Interviewer: The target is a DUF1292 domain-containing protein from Bacillaceae: MEKVKVGEIFTLIGEDDQEQDIEVLATLTLEGNDYAAVAFADDVREQSQEDMDIFFLKVDSEGDLTGIDDDNEFAKVSTAFSENMG

The starting minibinder is: SRRRLGGEGMSLAKLFEIVANNYRRIYQATFEKVKDSKAERKAYRKALQKELRKTEKRIAEAEADGNASKFKLELLKALRQHILDALAKLKAVD

Folding the sequences together gives this model.
Amino acid sequence: MEKVKVGEIFTLIGEDDQEQDIEVLATLTLEGNDYAAVAFADDVREQSQEDMDIFFLKVDSEGDLTGIDDDNEFAKVSTAFSENMG
Amino acid sequence: SRRRLGGEGMSLAKLFEIVANNYRRIYQATFEKVKDSKAERKAYRKALQKELRKTEKRIAEAEADGNASKFKLELLKALRQHILDALAKLKAVD
Repeated sequence: MEKVKVGEIFTLIGEDDQEQDIEVLATLTLEGNDYAAVAFADDVREQSQEDMDIFFLKVDSEGDLTGIDDDNEFAKVSTAFSENMG
Repeated sequence: SRRRLGGEGMSLAKLFEIVANNYRRIYQATFEKVKDSKAERKAYRKALQKELRKTEKRIAEAEADGNASKFKLELLKALRQHILDALAKLKAVD
């Protein structure tokens, strides 16, 4: 069962009721792990083609997004998304 | 669909750390790829200089916009610093 879907929006909440929405642009599975390429949701909706920051997160067993802590793992994921996202 | 992440899950502070590390790692990996080729270092330097100008423009636009996200502005400034560090690294190899 897919834990994270393309187009899904996650709202992250800070301490002063600050909110930041991120949107999933792509997912992939690599060596049994699930990853997501995400961007700020307002950038996706207002896209200037060359100004959108894309970053990579790992999907944990509960379907939550976390960082990729291992440098080698990050490099493999970054390369895989580069080839997949064009 | 939309999901909220709260509690001890991913917070804005954690997202900042993750995104900043993503930039650092991308620039480090690219440096390792090009460090032994003068032609590739030159091409990478030019790409970084272009990204620096775009990032500085984005910062200026965000500072002029009264509604700009504080989180995104601070992240852009961190990105700018990573680009500057990457350029300094290339200069040190030349």

Designer: All structures and binding effects here are computed predictions, with none measured in a laboratory.

Interviewer: The first step is R2A. In the binder's strand, Arg2 rests against target Ile9, hydrogen-bonds to Thr11 and forms a salt bridge with Asp21. How does the variant fare against the starting baseline?

Designer: It is predicted to fare about equally, so the baseline stays. Alanine only grazes target Ile9, which suggests that the arginine's contacts are dispensable.

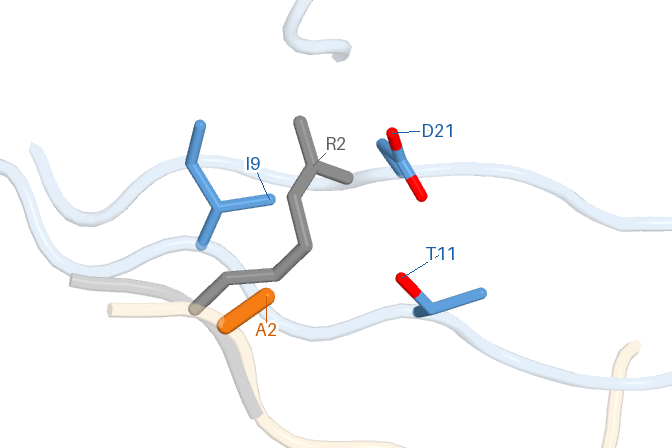
R2A beside target Ile9, Thr11 and Asp21, with the old side chain gray, the new one orange and target residues blue. In every panel, a dashed line is a polar contact in that particular model; the discussion ignores those that don't recur across predictions.

Interviewer: Binder Leu5, in the same strand, lies against target Phe10 and Leu12 and pairs its backbone with Thr11. How would you classify the effect of L5E on affinity?

Designer: Neutral, as modelled. Glutamate merely brushes target Phe10, Thr11 and Ile13. The contacts don't explain why losing the packing and pairing costs so little.

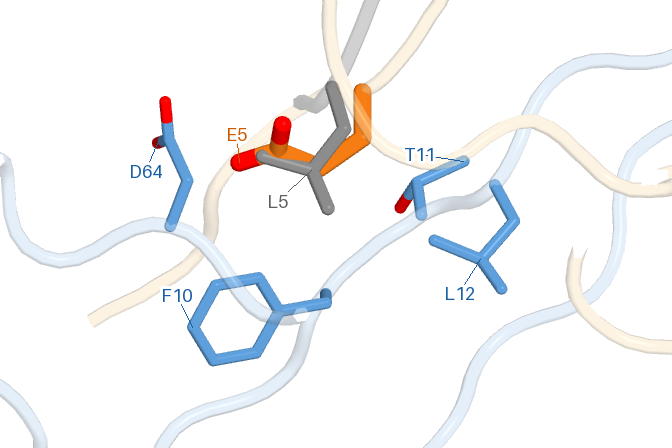
L5E with target Phe10, Thr11, Leu12 and Asp64.

Interviewer: In the binder's first helix, Asn22 sits against target Phe55 and Phe74. Is N22L likely to reinforce the interaction?

Designer: No, it is predicted to undermine it, and Asn22 stays. The variant cannot be placed reliably on the target, so there are no new contacts to interpret. Perhaps this site needs a polar group despite its aromatic surroundings.

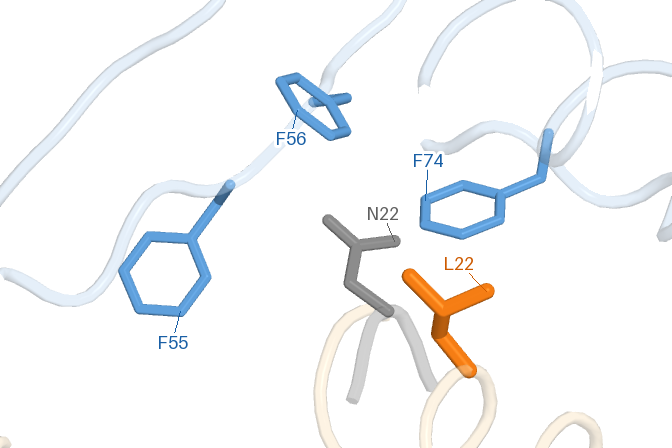
N22L with target Phe55, Phe56 and Phe74.

Interviewer: Further along that helix, Arg25 hydrogen-bonds to the backbone of target Ile68 and Asp69, forms a salt bridge with Asp71 and leans on Phe74. How does R25Q fare?

Designer: Better in the predictions, and it becomes the baseline. Glutamine keeps the contacts with target Ile68 and Phe74 and hydrogen-bonds to Asp71. Binder Ile18 also trades target Leu57 for Thr66. A shorter, neutral side chain may satisfy these polar groups while giving up less freedom of motion.

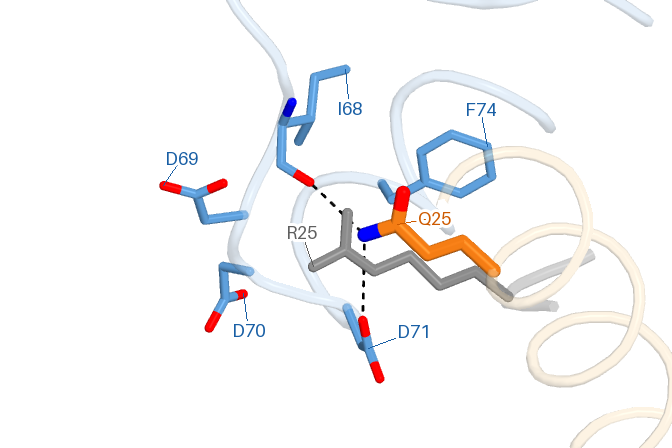
R25Q with target Ile68, Asp69, Asp70, Asp71 and Phe74.

Interviewer: Binder Val19, also in the first helix, touches target Phe55. Is V19I enhancing, neutral or detrimental?

Designer: Its computed effect is neutral, so valine stays. Isoleucine reaches target Phe40 as well as Phe55, but the extra nonpolar contact apparently adds little.

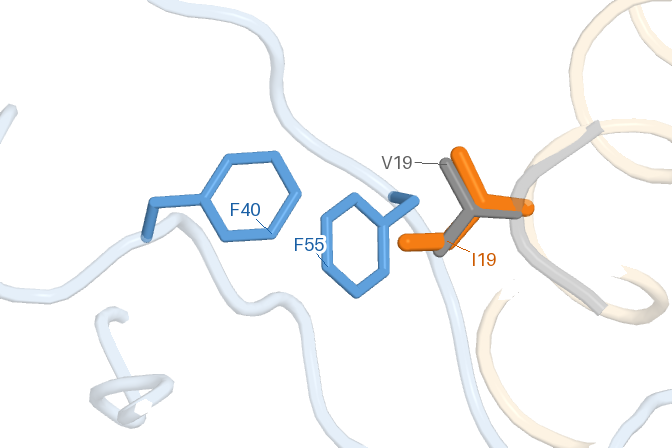
V19I with target Phe40 and Phe55.

Interviewer: In the binder's second helix, Arg58 lies against target Asp51, hydrogen-bonds to its backbone and forms a salt bridge with Asp53. Would R58K reinforce binding?

Designer: No, predicted binding is left as is. Lysine still lies against target Asp51 and now makes its salt bridge there, so one charge pair may substitute for another.

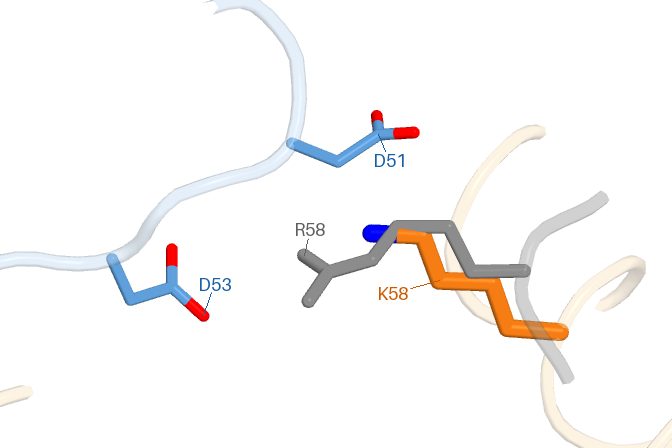
R58K with target Asp51 and Asp53.

Interviewer: In the current baseline, binder Asn22 touches target Phe55 and Phe74 and also hydrogen-bonds to the backbone of Phe56. How does N22Y compare?

Designer: It is predicted to fare worse and is dropped. Tyrosine contacts all three phenylalanines, but its hydrogen bond goes to the backbone of target Ile54. Together with the leucine result, this suggests that a compact amide reaching Phe56 matters more than added nonpolar surface.

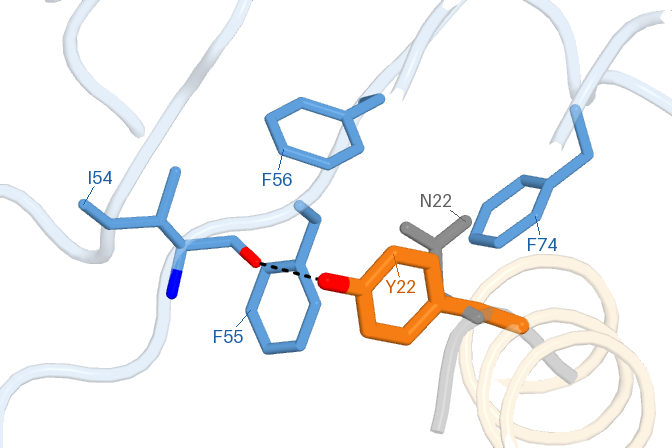
N22Y with target Ile54, Phe55, Phe56 and Phe74.

Interviewer: R58M replaces the binder arginine that engages target Asp51 and Asp53. How would you classify it?

Designer: Neutral for predicted affinity. Methionine makes no lasting contact with the target. Since both lysine and methionine are tolerated, a salt bridge from this position seems optional.

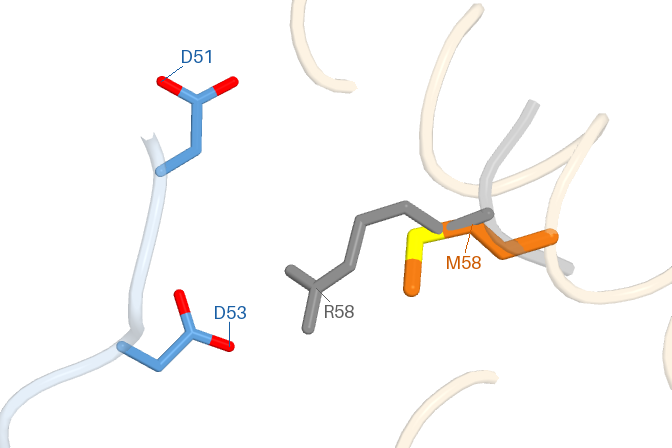
R58M with target Asp51 and Asp53.

Interviewer: Ser11, in a binder loop, skims target Leu12 and Ile13. Is S11T likely to strengthen the interaction?

Designer: No, it is expected to leave it much the same. Threonine skims the same pair, so its added methyl group probably finds little to press against.

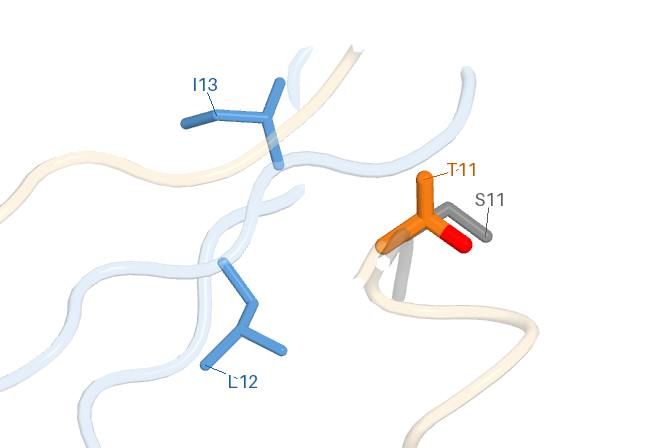
S11T with target Leu12 and Ile13.

Interviewer: Arg3 in the binder's strand forms a salt bridge with target Glu8 and rests against it and Phe10. It also pairs backbones with Ile9 and Thr11 and hydrogen-bonds to the Gly63 backbone. How does R3F fare?

Designer: About equally, by prediction. Phenylalanine holds no steady contact, and binder Arg2 stops resting on target Ile9. The contacts don't explain why so much loss is tolerated.

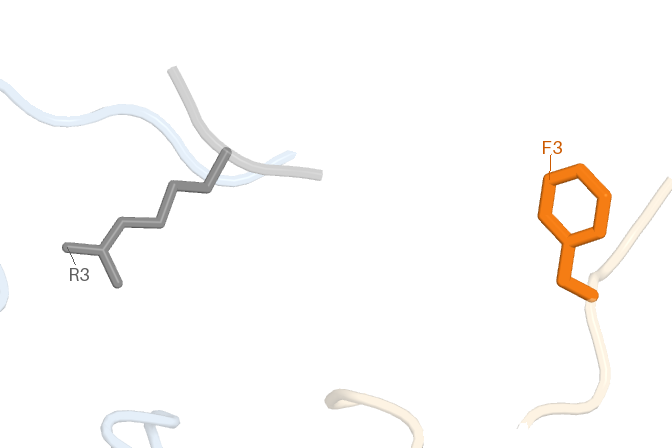
R3F, with the old binder laid onto the new pose and no target residue near enough to draw.

Interviewer: The binder's own Leu12, in the first helix, touches target Gly14, Gln18 and Gln20 and shares a backbone hydrogen bond with Ile13. Is L12F enhancing, neutral or detrimental?

Designer: Detrimental, as computed, so leucine stays. The ring spreads over target Leu12, Ile13, Gly14, Gln18, Glu19 and Gln20, but the backbone bond disappears. Its bulk may hold the two backbones apart.

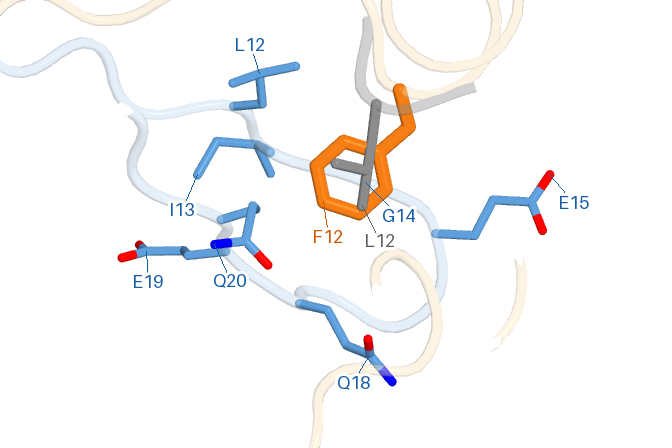
L12F with target Leu12, Ile13, Gly14, Gln18, Glu19 and Gln20.

Interviewer: Binder Lys33, in the first helix, only just reaches target Thr79. Would K33A reinforce the interaction?

Designer: No, modelled binding is essentially unchanged. Alanine has no stable target contact, and the lysine probably offers little to lose.

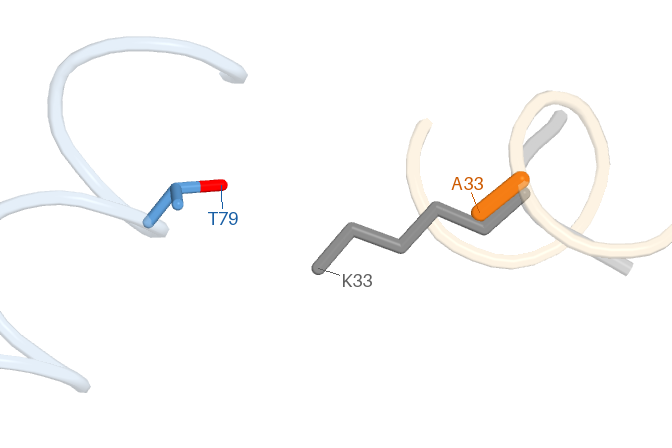
K33A with target Thr79.

Interviewer: Binder Leu5 now pairs its backbone with target Thr11 and Ile13 while touching Phe10 and Leu12. How does L5I compare with the baseline?

Designer: They are predicted to fare about equally. Isoleucine keeps the pairing and the contact with target Phe10 but loses Leu12. As glutamate is also tolerated, side-chain identity seems to matter little here.

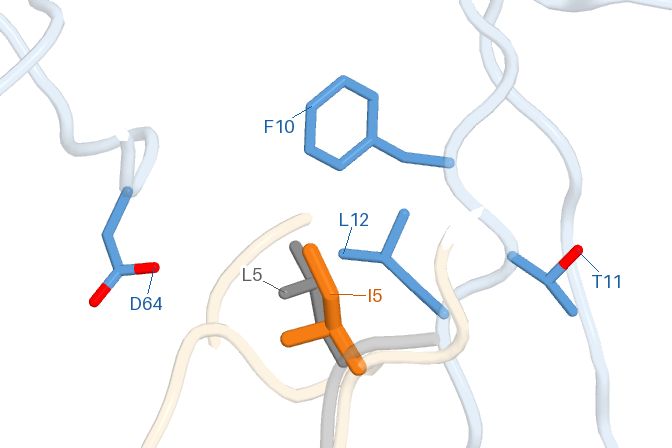
L5I with target Phe10, Thr11, Leu12 and Asp64.

Interviewer: R3A trims the binder arginine that contacts target Glu8 through Thr11, plus Gly63. How do you classify that replacement?

Designer: Neutral in the predictions. Alanine makes no persistent contact, and binder Ser1 and Arg2 lose contacts too. Taken with R3F, this suggests that the tip of the strand contributes less than its many contacts imply.

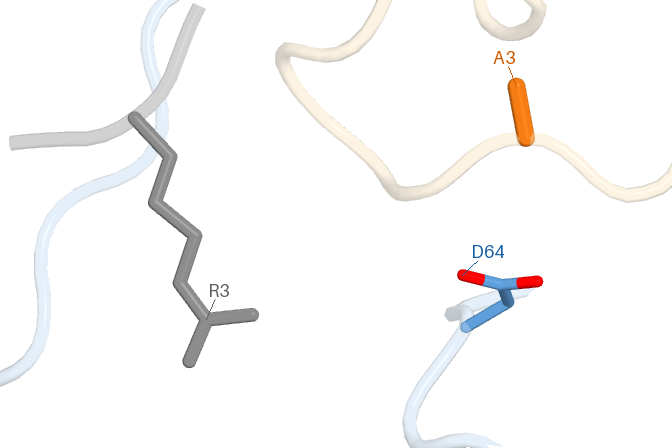
R3A with target Asp64, the old binder laid onto the new pose.

Interviewer: Ile26, in the binder's first helix, presses against target Phe74. Is I26G likely to reinforce the interaction?

Designer: Yes, it is predicted to, and it joins R25Q in the baseline. Glycine hardly touches target Phe74 and usually destabilizes helices, so the gain has no clear explanation in the contacts. Removing bulk might let the helix settle more comfortably against the target.

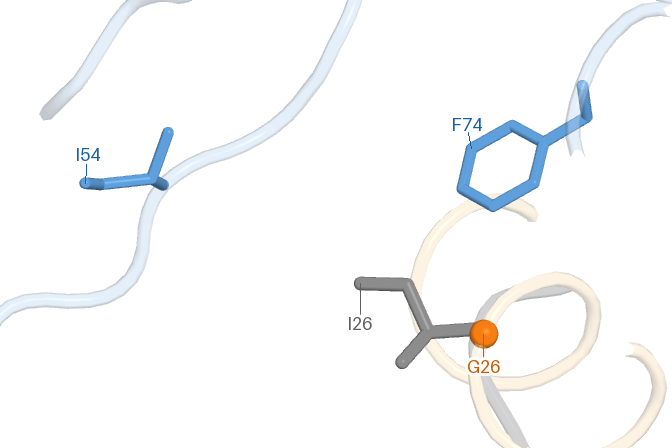
I26G with target Ile54 and Phe74.

Interviewer: Glu61, in the binder's second helix, has no consistent target contact. How does E61R fare?

Designer: About equally in the models, so it isn't kept. Binder Arg61 and Arg58 both gain salt bridges with target Asp51. Competition from water may leave those pairs with little net value.

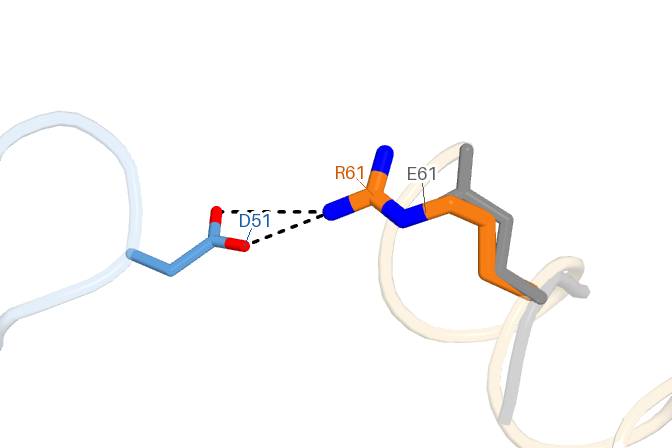
E61R with target Asp51.

Interviewer: Leu79, in the binder's third helix, also lacks a steady target contact. Is L79K enhancing, neutral or detrimental?

Designer: Enhancing for predicted affinity, and it enters the baseline. Lysine forms a salt bridge with target Asp53, plausibly putting an idle position to use beside an acidic loop. Elsewhere, binder Arg3 gains a salt bridge with target Glu2, and binder Arg2 regains its hydrogen bond to target Thr11.

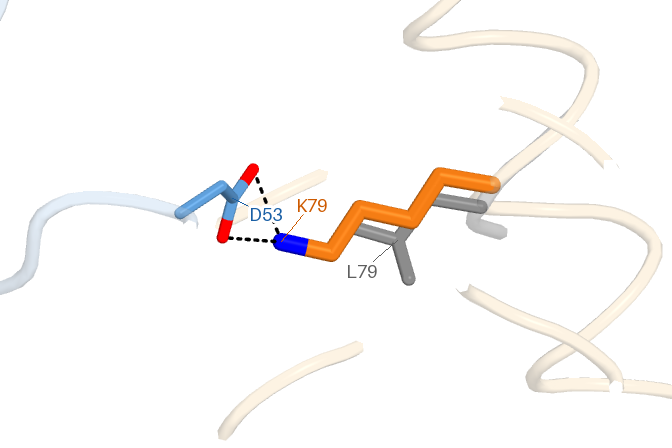
L79K with target Asp53.

Interviewer: Which design comes out best overall?

Designer: The one carrying R25Q, I26G and L79K, which is predicted to bind far better than the start and has a confidently modelled interface: SRRRLGGEGMSLAKLFEIVANNYRQGYQATFEKVKDSKAERKAYRKALQKELRKTEKRIAEAEADGNASKFKLELLKAKRQHILDALAKLKAVD

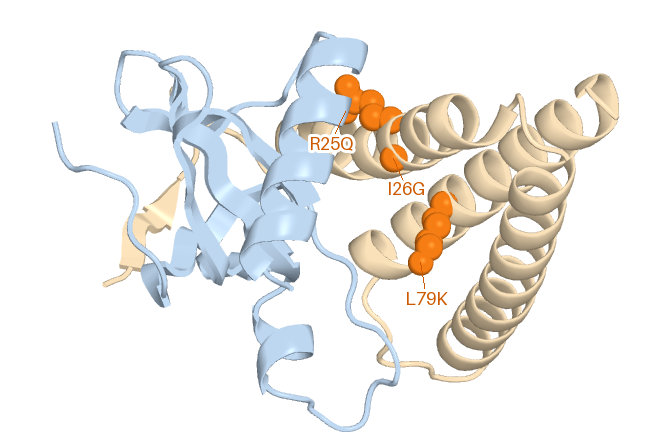
The final complex, with the target pale blue, the binder pale orange and the changes at R25Q, I26G and L79K as orange spheres.

Interviewer: What does this target want from a binder?

Designer: The predictions favor a first helix fitted closely to target Phe55 and Phe74. On the binder, that means asparagine at 22 to bond with the target backbone, glutamine at 25 to reach target Ile68 and Asp71, and glycine rather than isoleucine at 26. They also favor leucine at binder position 12 and a positive lysine at 79, facing target Asp53.

Binder Val19 covers target Phe55, while binder Phe71 and Leu75, neither of them varied, cover target Phe40. The binder's strand pairs with target Ile9 through Ile13, yet tolerates the replacements tried at positions 2, 3 and 5.

The predictions argue against leucine or tyrosine at binder position 22 and phenylalanine at 12, and show no benefit from extra salt bridges to target Asp51. They favor well-placed polar groups and modest bulk over simply adding contacts.